Student: The starting design is a 67-residue minibinder against the bacterial regulatory protein RecX.

Target: MRAPAWKRLVDQLTDEGYESPYLDRLRRRLDVYQAQRELEKEILQEMAAALGRAEEKVLVALLELELLGRRVDRLEAEGAEELAEAVLRFNAKRREARQRLWELVIHREALGFRNHRILEEFYPIPPPRRPRA

Starting binder: SPNPPRPLTRVERIQVRLYLALVRRGLESGDPDDRDNAVMSLLQLAAIADLTGRPEIIEAAERILAA

Co-folded model of the target and the binder:
Amino acid sequence: MRAPAWKRLVDQLTDEGYESPYLDRLRRRLDVYQAQRELEKEILQEMAAALGRAEEKVLVALLELELLGRRVDRLEAEGAEELAEAVLRFNAKRREARQRLWELVIHREALGFRNHRILEEFYPIPPPRRPRA
Amino acid sequence: SPNPPRPLTRVERIQVRLYLALVRRGLESGDPDDRDNAVMSLLQLAAIADLTGRPEIIEAAERILAA
């Protein structure tokens, strides 16, 4: 029976001298449940589902922000009176997206992720738009 | 019993790309935080593979580890 990939990675890193008390606690917890393979799968699936829900909230906010950004661009090109309102809506959604990203970081920290810079690549939040005077 | 295979959702496709990138980064970096992220990412990839019935997801991570 082949060891799970995460255990092989942990063993590789241990052989290189890497140590992490957090990973040791997680490994021991999963090893305790390994004789009950259904429970191990359920734990892993719940971790993925909870994180996926937080990631989905970021993605939904970013998609809404993209649509609002397209509306701002169109109204700017048209010189429309609605531009000021559209900018306010864009910036409000941008603050919501930043809040969702912060919540995702909190979830990641609780699960043991320590470096969140890659999220800038996968969930880029555009800069705020300026209202026109 | 393994779950029957199903297509990945859009969120799951992004997750897989993210976690594979983090696994790769943790192998290239000497930073302990990146190494923690790689191990946690591998756990997430294993969970997604199990949830979706798609072992090719974790096999992709294994190819990165073998390189």

How does it sit?

Tutor: Helix 1 lies against target Glu55, Ile118 and Phe122. Helix 2 contacts the target loop from Phe113 to Asn115 and nearby helices, while helix 3 reaches target Ala5, Arg8 and Leu9. All structures and binding outcomes here are computed rather than measured. Each mutant is compared with the baseline, the best design so far.

Student: Binder Ser1 hydrogen-bonds through its backbone to target Lys41, and binder Ala38 has no stable contact. What's the verdict on S1W/A38I?

Tutor: Unfavorable: weaker predicted binding. Trp1 finds no lasting partner, and Ile38 only grazes target Tyr18. The lost hydrogen bond may matter, but neither substitution is isolated.

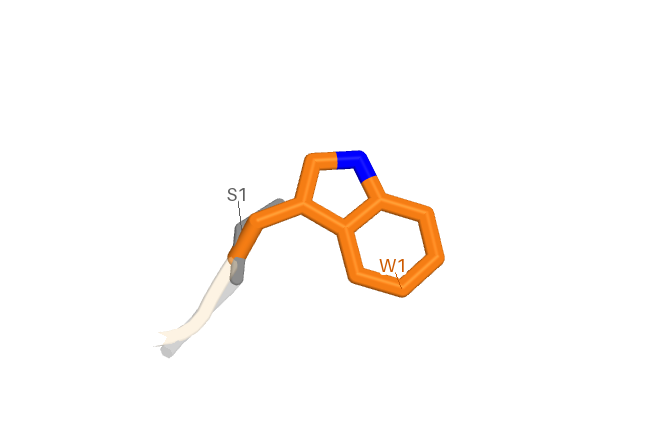
S1W is shown with the old side chain gray and the new one orange; target residues, blue in close-ups, are too distant to appear. The close-ups each come from a single predicted structure, whose polar contacts are dashed; the discussion ignores those that don't recur across predictions.

Student: Binder Asp36 hydrogen-bonds to target Tyr18 and Ser20, binder Gln44 meets target Leu51 and Phe113, and binder Ala47 meets target Leu44. How would you describe the impact of D36G/Q44L/A47G?

Tutor: Positive, by prediction, so this becomes the baseline. Binder Leu44 keeps glutamine's partners and adds target Met47 and Ala48, while both glycines make little contact. Leucine plausibly suits this nonpolar patch, though the credit cannot be divided.

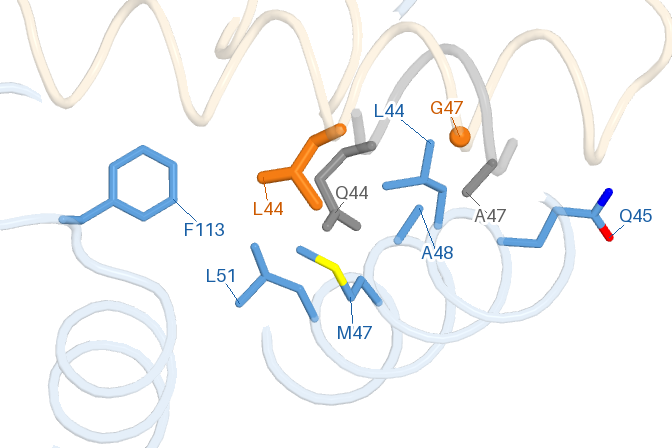
Q44L and A47G are shown with target Leu44, Met47, Ala48, Leu51 and Phe113.

Student: Binder Gln15 hydrogen-bonds to target Glu55, binder Arg25 pairs with target Glu121, and binder Asn37 bonds to the backbone of target Arg114 and Asn115. Does Q15R/R25E/N37D make the binder stickier?

Tutor: No, it is predicted to be far less sticky. Arg15 forms a salt bridge with target Glu55 and Asp37 keeps the backbone bonds, but Glu25 loses the bridge to target Glu121. Repulsion between those acids may contribute.

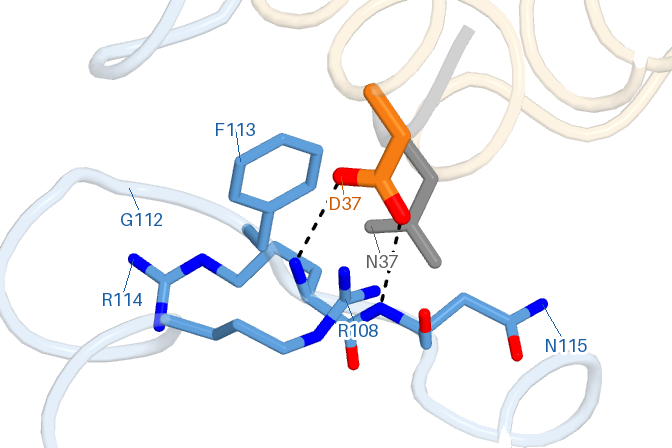
N37D is shown with target Phe113, Arg114 and Asn115.

Student: Binder Gly36 just brushes target Ser20. Characterise the outcome of G36D.

Tutor: Impaired binding is predicted. Asp36 rests against target Arg114 without recovering its original hydrogen bonds, and binder Glu62 loses its salt bridge to target Arg8. A carboxylate may be costly here without bonding partners.

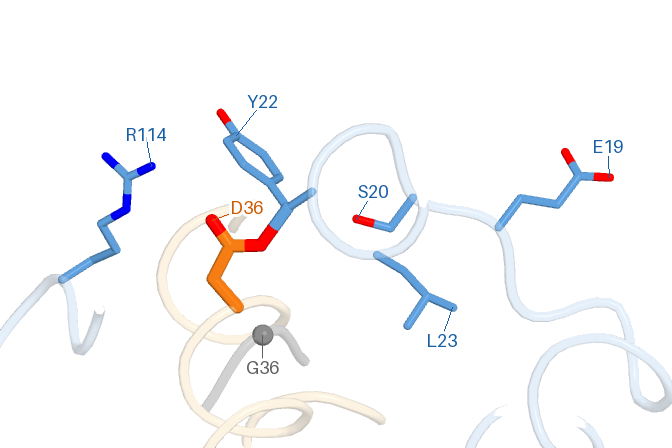
G36D is shown with target Ser20, Tyr22 and Arg114.

Student: Binder Tyr19 hydrogen-bonds to target Glu55. What's the verdict on Y19A?

Tutor: Unfavorable: binding is expected to weaken. Ala19 has no persistent contact, probably because it is too short. Ring and hydroxyl disappear together, so this mutant cannot separate their roles.

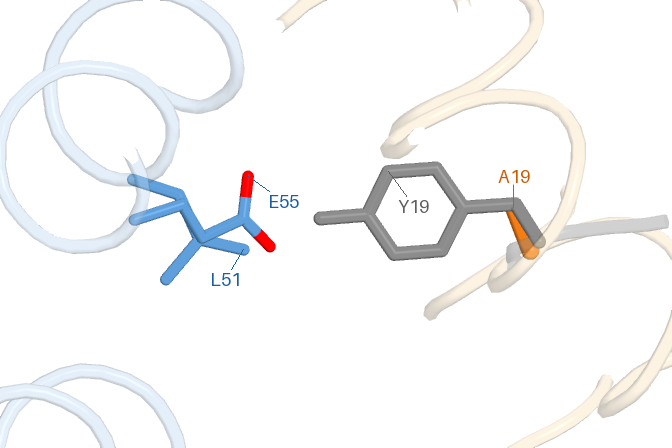
Y19A is shown with target Leu51 and Glu55.

Student: Binder Gly36 skims target Ser20, and binder Leu42 and Glu62 touch target Leu9, with Glu62 also bridging to target Arg8. What's the impact of G36H/L42M/E62M?

Tutor: Strongly negative, by prediction. His36 bonds to the backbone of target Gly112, but neither methionine holds a contact. Losing both the packing and the salt bridge may outweigh that gain.

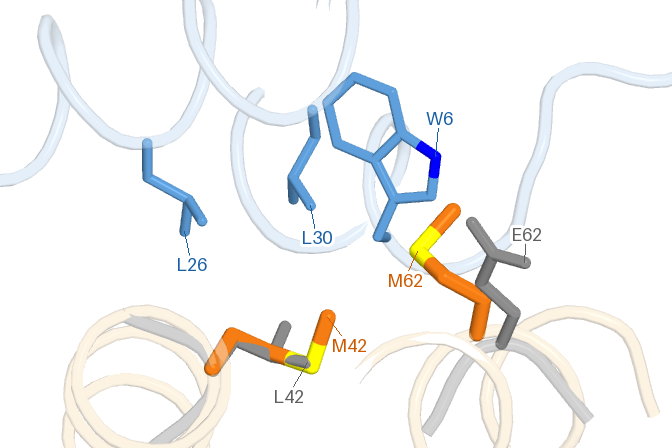
E62M and L42M are shown with target Trp6, Leu26 and Leu30.

Student: Binder Asn37 bonds to the target loop's backbone, binder Leu51 grazes target Gln45 and Ala49, and binder Leu65 rests on target Leu9. Is N37L/L51Q/L65M stickier?

Tutor: No, far less sticky in the prediction. The mutant cannot be placed reliably, so its contacts offer no explanation. Leucine's inability to make asparagine's side-chain hydrogen bonds is one possible cause.

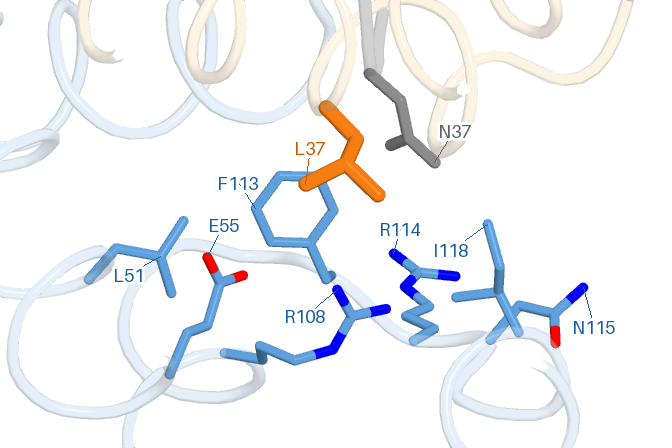
N37L is shown with target Phe113, Arg114 and Asn115.

Student: Binder Asp31 brushes target Asn115 and Arg117, binder Asp34 hydrogen-bonds to that asparagine, and binder Ala46 touches target Trp6. Characterise D31T/D34L/A46M.

Tutor: Predicted binding is about unchanged, and the baseline stays. Thr31 loses contact, Leu34 trades the hydrogen bond for packing, and Met46 adds target Leu44. Gains and losses may cancel.

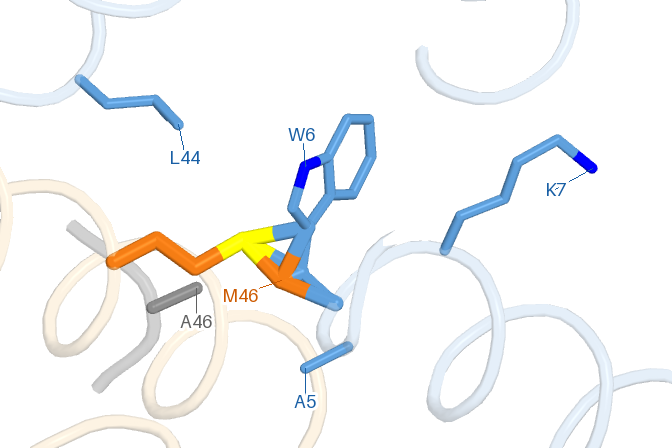
A46M is shown with target Trp6 and Leu44.

Student: Binder Asp34 bonds to target Asn115, binder Leu51 lightly touches target Gln45 and Ala49, and binder Glu62 pairs with target Arg8. What's the verdict on D34V/L51E/E62D?

Tutor: Unfavorable: much weaker predicted binding, with no trustworthy arrangement of the complex. Valine's side chain cannot hydrogen-bond and aspartate has less reach than glutamate, but the cause remains unresolved.

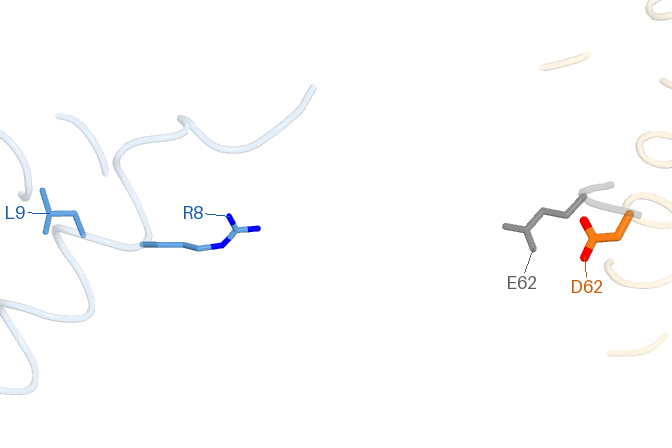
E62D is shown with target Arg8 and Leu9.

Student: Binder Leu18, in helix 1, lies against target Ile118 and Phe122. How would you describe the impact of L18M?

Tutor: Positive, the prediction suggests, and it joins the baseline. Met18 keeps both partners and reaches target Leu119, while binder Ile14 gains target Phe122. The longer, flexible side chain probably fits this hydrophobic surface better.

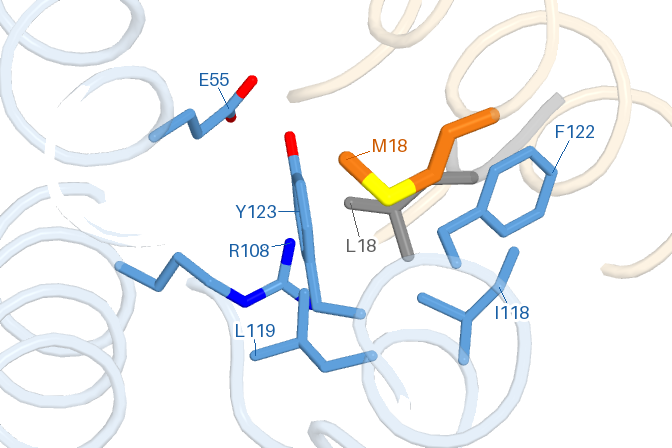
L18M is shown with target Ile118, Leu119 and Phe122.

Student: Binder Ile14 contacts target Leu59, Phe122 and Tyr123, and binder Arg17 leans on the same phenylalanine. Does I14L/R17G make it stickier?

Tutor: No, it is modelled as far less sticky. Leu14 retains only target Leu59, and Gly17 hardly reaches target Phe122. Uncovering the aromatic patch probably hurts, and glycine may also loosen helix 1.

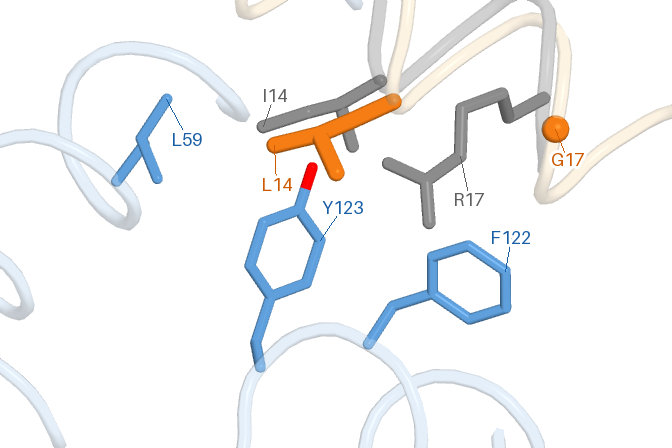
I14L and R17G are shown with target Leu59, Phe122 and Tyr123.

Student: Binder Ile14 covers that patch, while binder Met40 sits against target Tyr22, Leu111 and Phe113. Characterise I14L/M40Y.

Tutor: Greatly impaired binding is predicted. Leu14 now loses target Leu59, while Tyr40 exchanges target Tyr22 for Leu26 and Gly112. The rigid ring may fit poorly, but both mutants containing I14L fare badly, so leucine is also suspect.

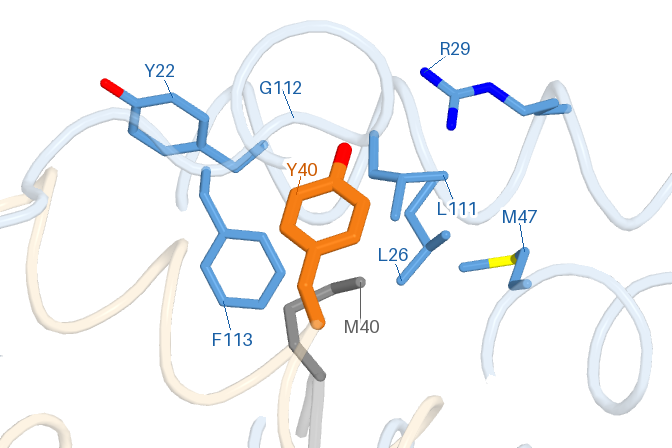
M40Y is shown with target Tyr22, Leu26, Leu111 and Phe113.

Student: Binder Pro32 grazes target Tyr18, and binder Asn37 holds the backbone of target Arg114 and Asn115. What's the verdict on P32W/N37F?

Tutor: Unfavorable: far weaker computed binding. Trp32 spreads over target Leu13, Glu16 and Tyr18. Phe37 touches the loop without hydrogen-bonding, and binder Asp34 loses its bond to target Asn115. Added bulk seems a poor replacement for those polar links.

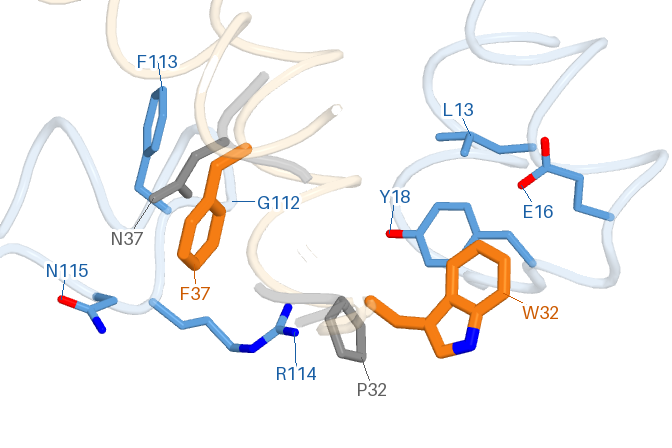
N37F and P32W are shown with target Leu13, Tyr18, Phe113, Arg114 and Asn115.

Student: In the Met18 baseline, binder Gly36 just brushes target Tyr18. What's the impact of G36D here?

Tutor: Negligible, by prediction, so glycine stays. Asp36 contacts target Arg114 and this time hydrogen-bonds to target Tyr18. That bond may offset the cost seen in the earlier background.

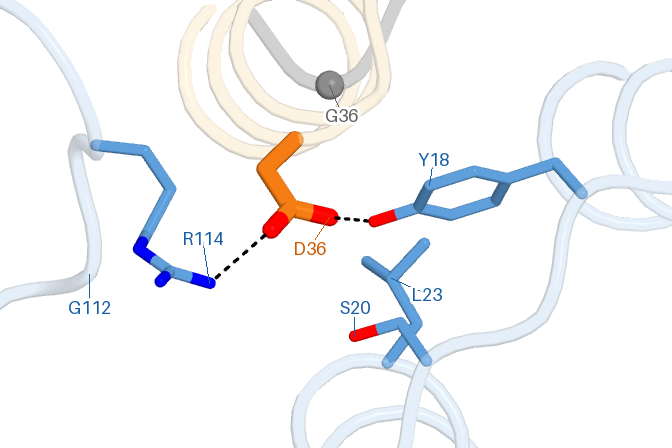
G36D is shown with target Tyr18, Ser20 and Arg114.

Student: Binder Tyr19 still bonds to target Glu55, with binder Gly36 skimming target Tyr18. Does Y19F/G36D make the binder stickier?

Tutor: Yes, it is predicted to be stickier, and both substitutions enter the baseline. Phe19 settles against target Leu51 and Phe113, while Asp36 again meets target Tyr18 and Arg114. Since G36D alone changes little here, Y19F probably supplies the gain. Together with Y19A, this suggests that the ring matters and the hydroxyl is dispensable.

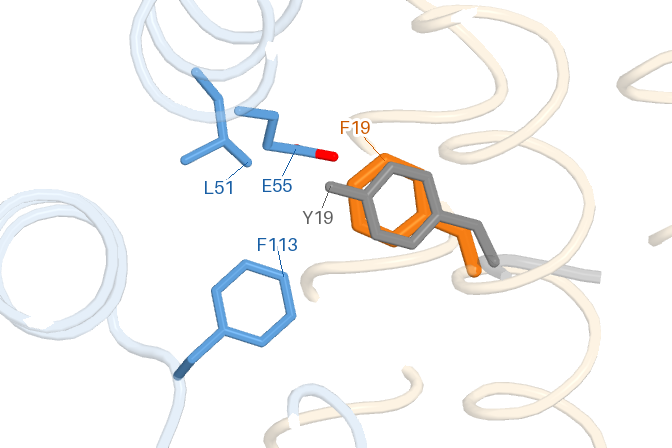
Y19F is shown with target Leu51, Glu55 and Phe113.

Student: Binder Pro32 now touches target Tyr18 and bonds to it through the backbone, while binder Leu65 contacts target Ala5 and Leu9. Characterise P32Y/L65V.

Tutor: Essentially unchanged predicted binding, so neither is kept. Tyr32 touches target Tyr18 and bonds to the backbone of target Glu19. Val65 keeps target Leu9 and trades target Ala5 for a backbone bond to target Gln12. These exchanges appear to balance.

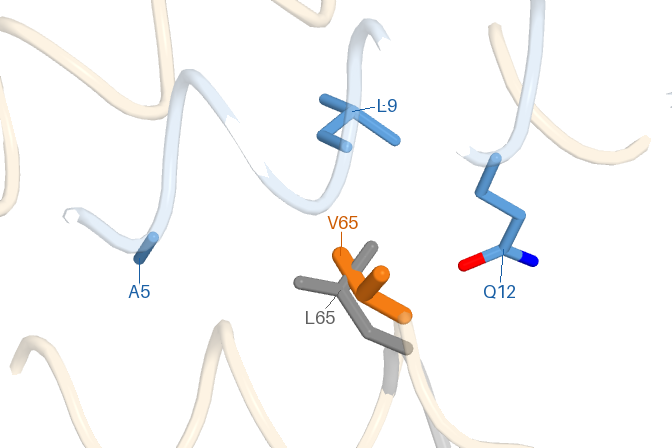
L65V is shown with target Ala5, Leu9 and Gln12.

Student: Binder Met18 contacts target Ile118 and Phe122, and binder Arg35 lies along target Leu13 and Tyr18. What's the verdict on M18L/R35P?

Tutor: Unfavorable: weaker modelled binding. Leu18 keeps both partners, but Pro35 holds none, and binder Asp34 loses its bond to target Asn115. Proline may disturb helix 2, though leucine could also contribute.

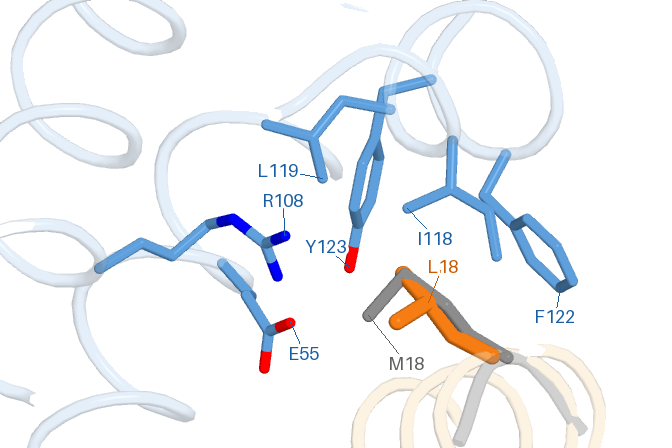
M18L, from M18L/R35P, is shown with target Ile118, Leu119 and Phe122.

Student: With binder Met18 against those same partners, what's the impact of M18L alone?

Tutor: Negative, according to the prediction. Leu18 still touches target Ile118 and Phe122, so the contacts don't explain the drop. It does agree with the gain from L18M, suggesting a subtler advantage in methionine's shape.

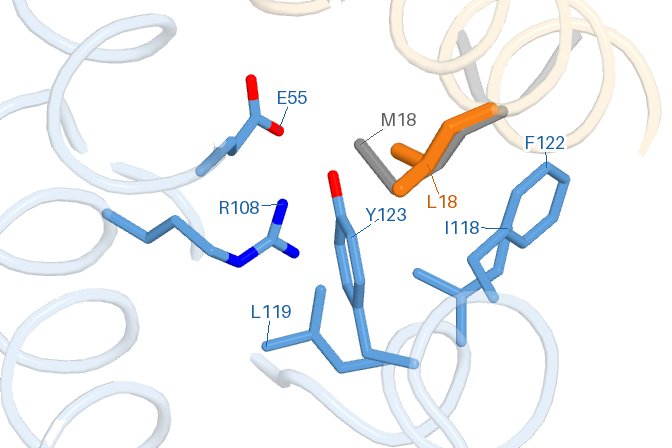
M18L is shown with target Ile118, Phe122 and Tyr123.

Student: Which design is best overall?

Tutor: The one carrying L18M/Y19F/Q44L/A47G, with position 36 back at its original aspartate. Its predicted binding is far better than the starting design's, and its interface is modelled with confidence.

Final binder: SPNPPRPLTRVERIQVRMFLALVRRGLESGDPDDRDNAVMSLLLLAGIADLTGRPEIIEAAERILAA

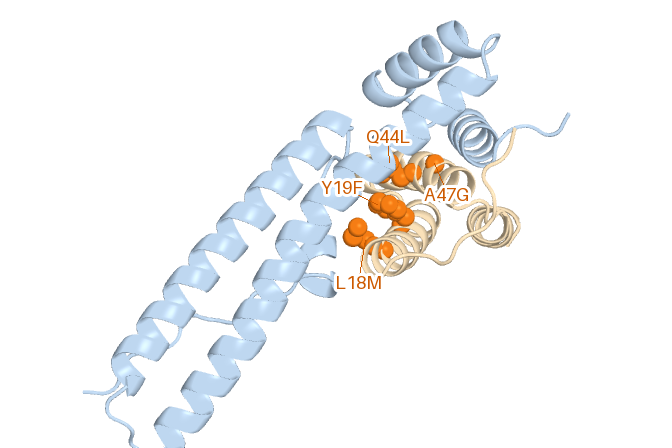
The final complex is shown with the target pale blue, the binder pale orange and the side chains changed by L18M/Y19F/Q44L/A47G as orange spheres.

Student: What does this target want from a binder?

Tutor: The predictions favor closely fitted hydrophobic side chains. On helix 1, that means Ile14 and Met18 around target Phe122, and a phenylalanine at 19 against target Leu51 and Phe113. On helix 2, Met40 and Leu44 also meet target Phe113, while binder Leu42 covers target Leu9.

Around this core, they favor keeping polar links: binder Asn37 and Asp34 to the target loop, binder Arg25 to target Glu121, and binder Glu62 to target Arg8. The evidence is cleanest at binder positions 18 and 19, since the others change only in combination, and aspartate at 36 depends on its background.

They disfavor removing the ring at 19 or returning to leucine at 18. With less certain blame, they also argue against nonpolar residues at 37, an acid at 25, leucine at 14, tyrosine at 40, and replacing the contacting arginines at 17 and 35 with glycine and proline, respectively.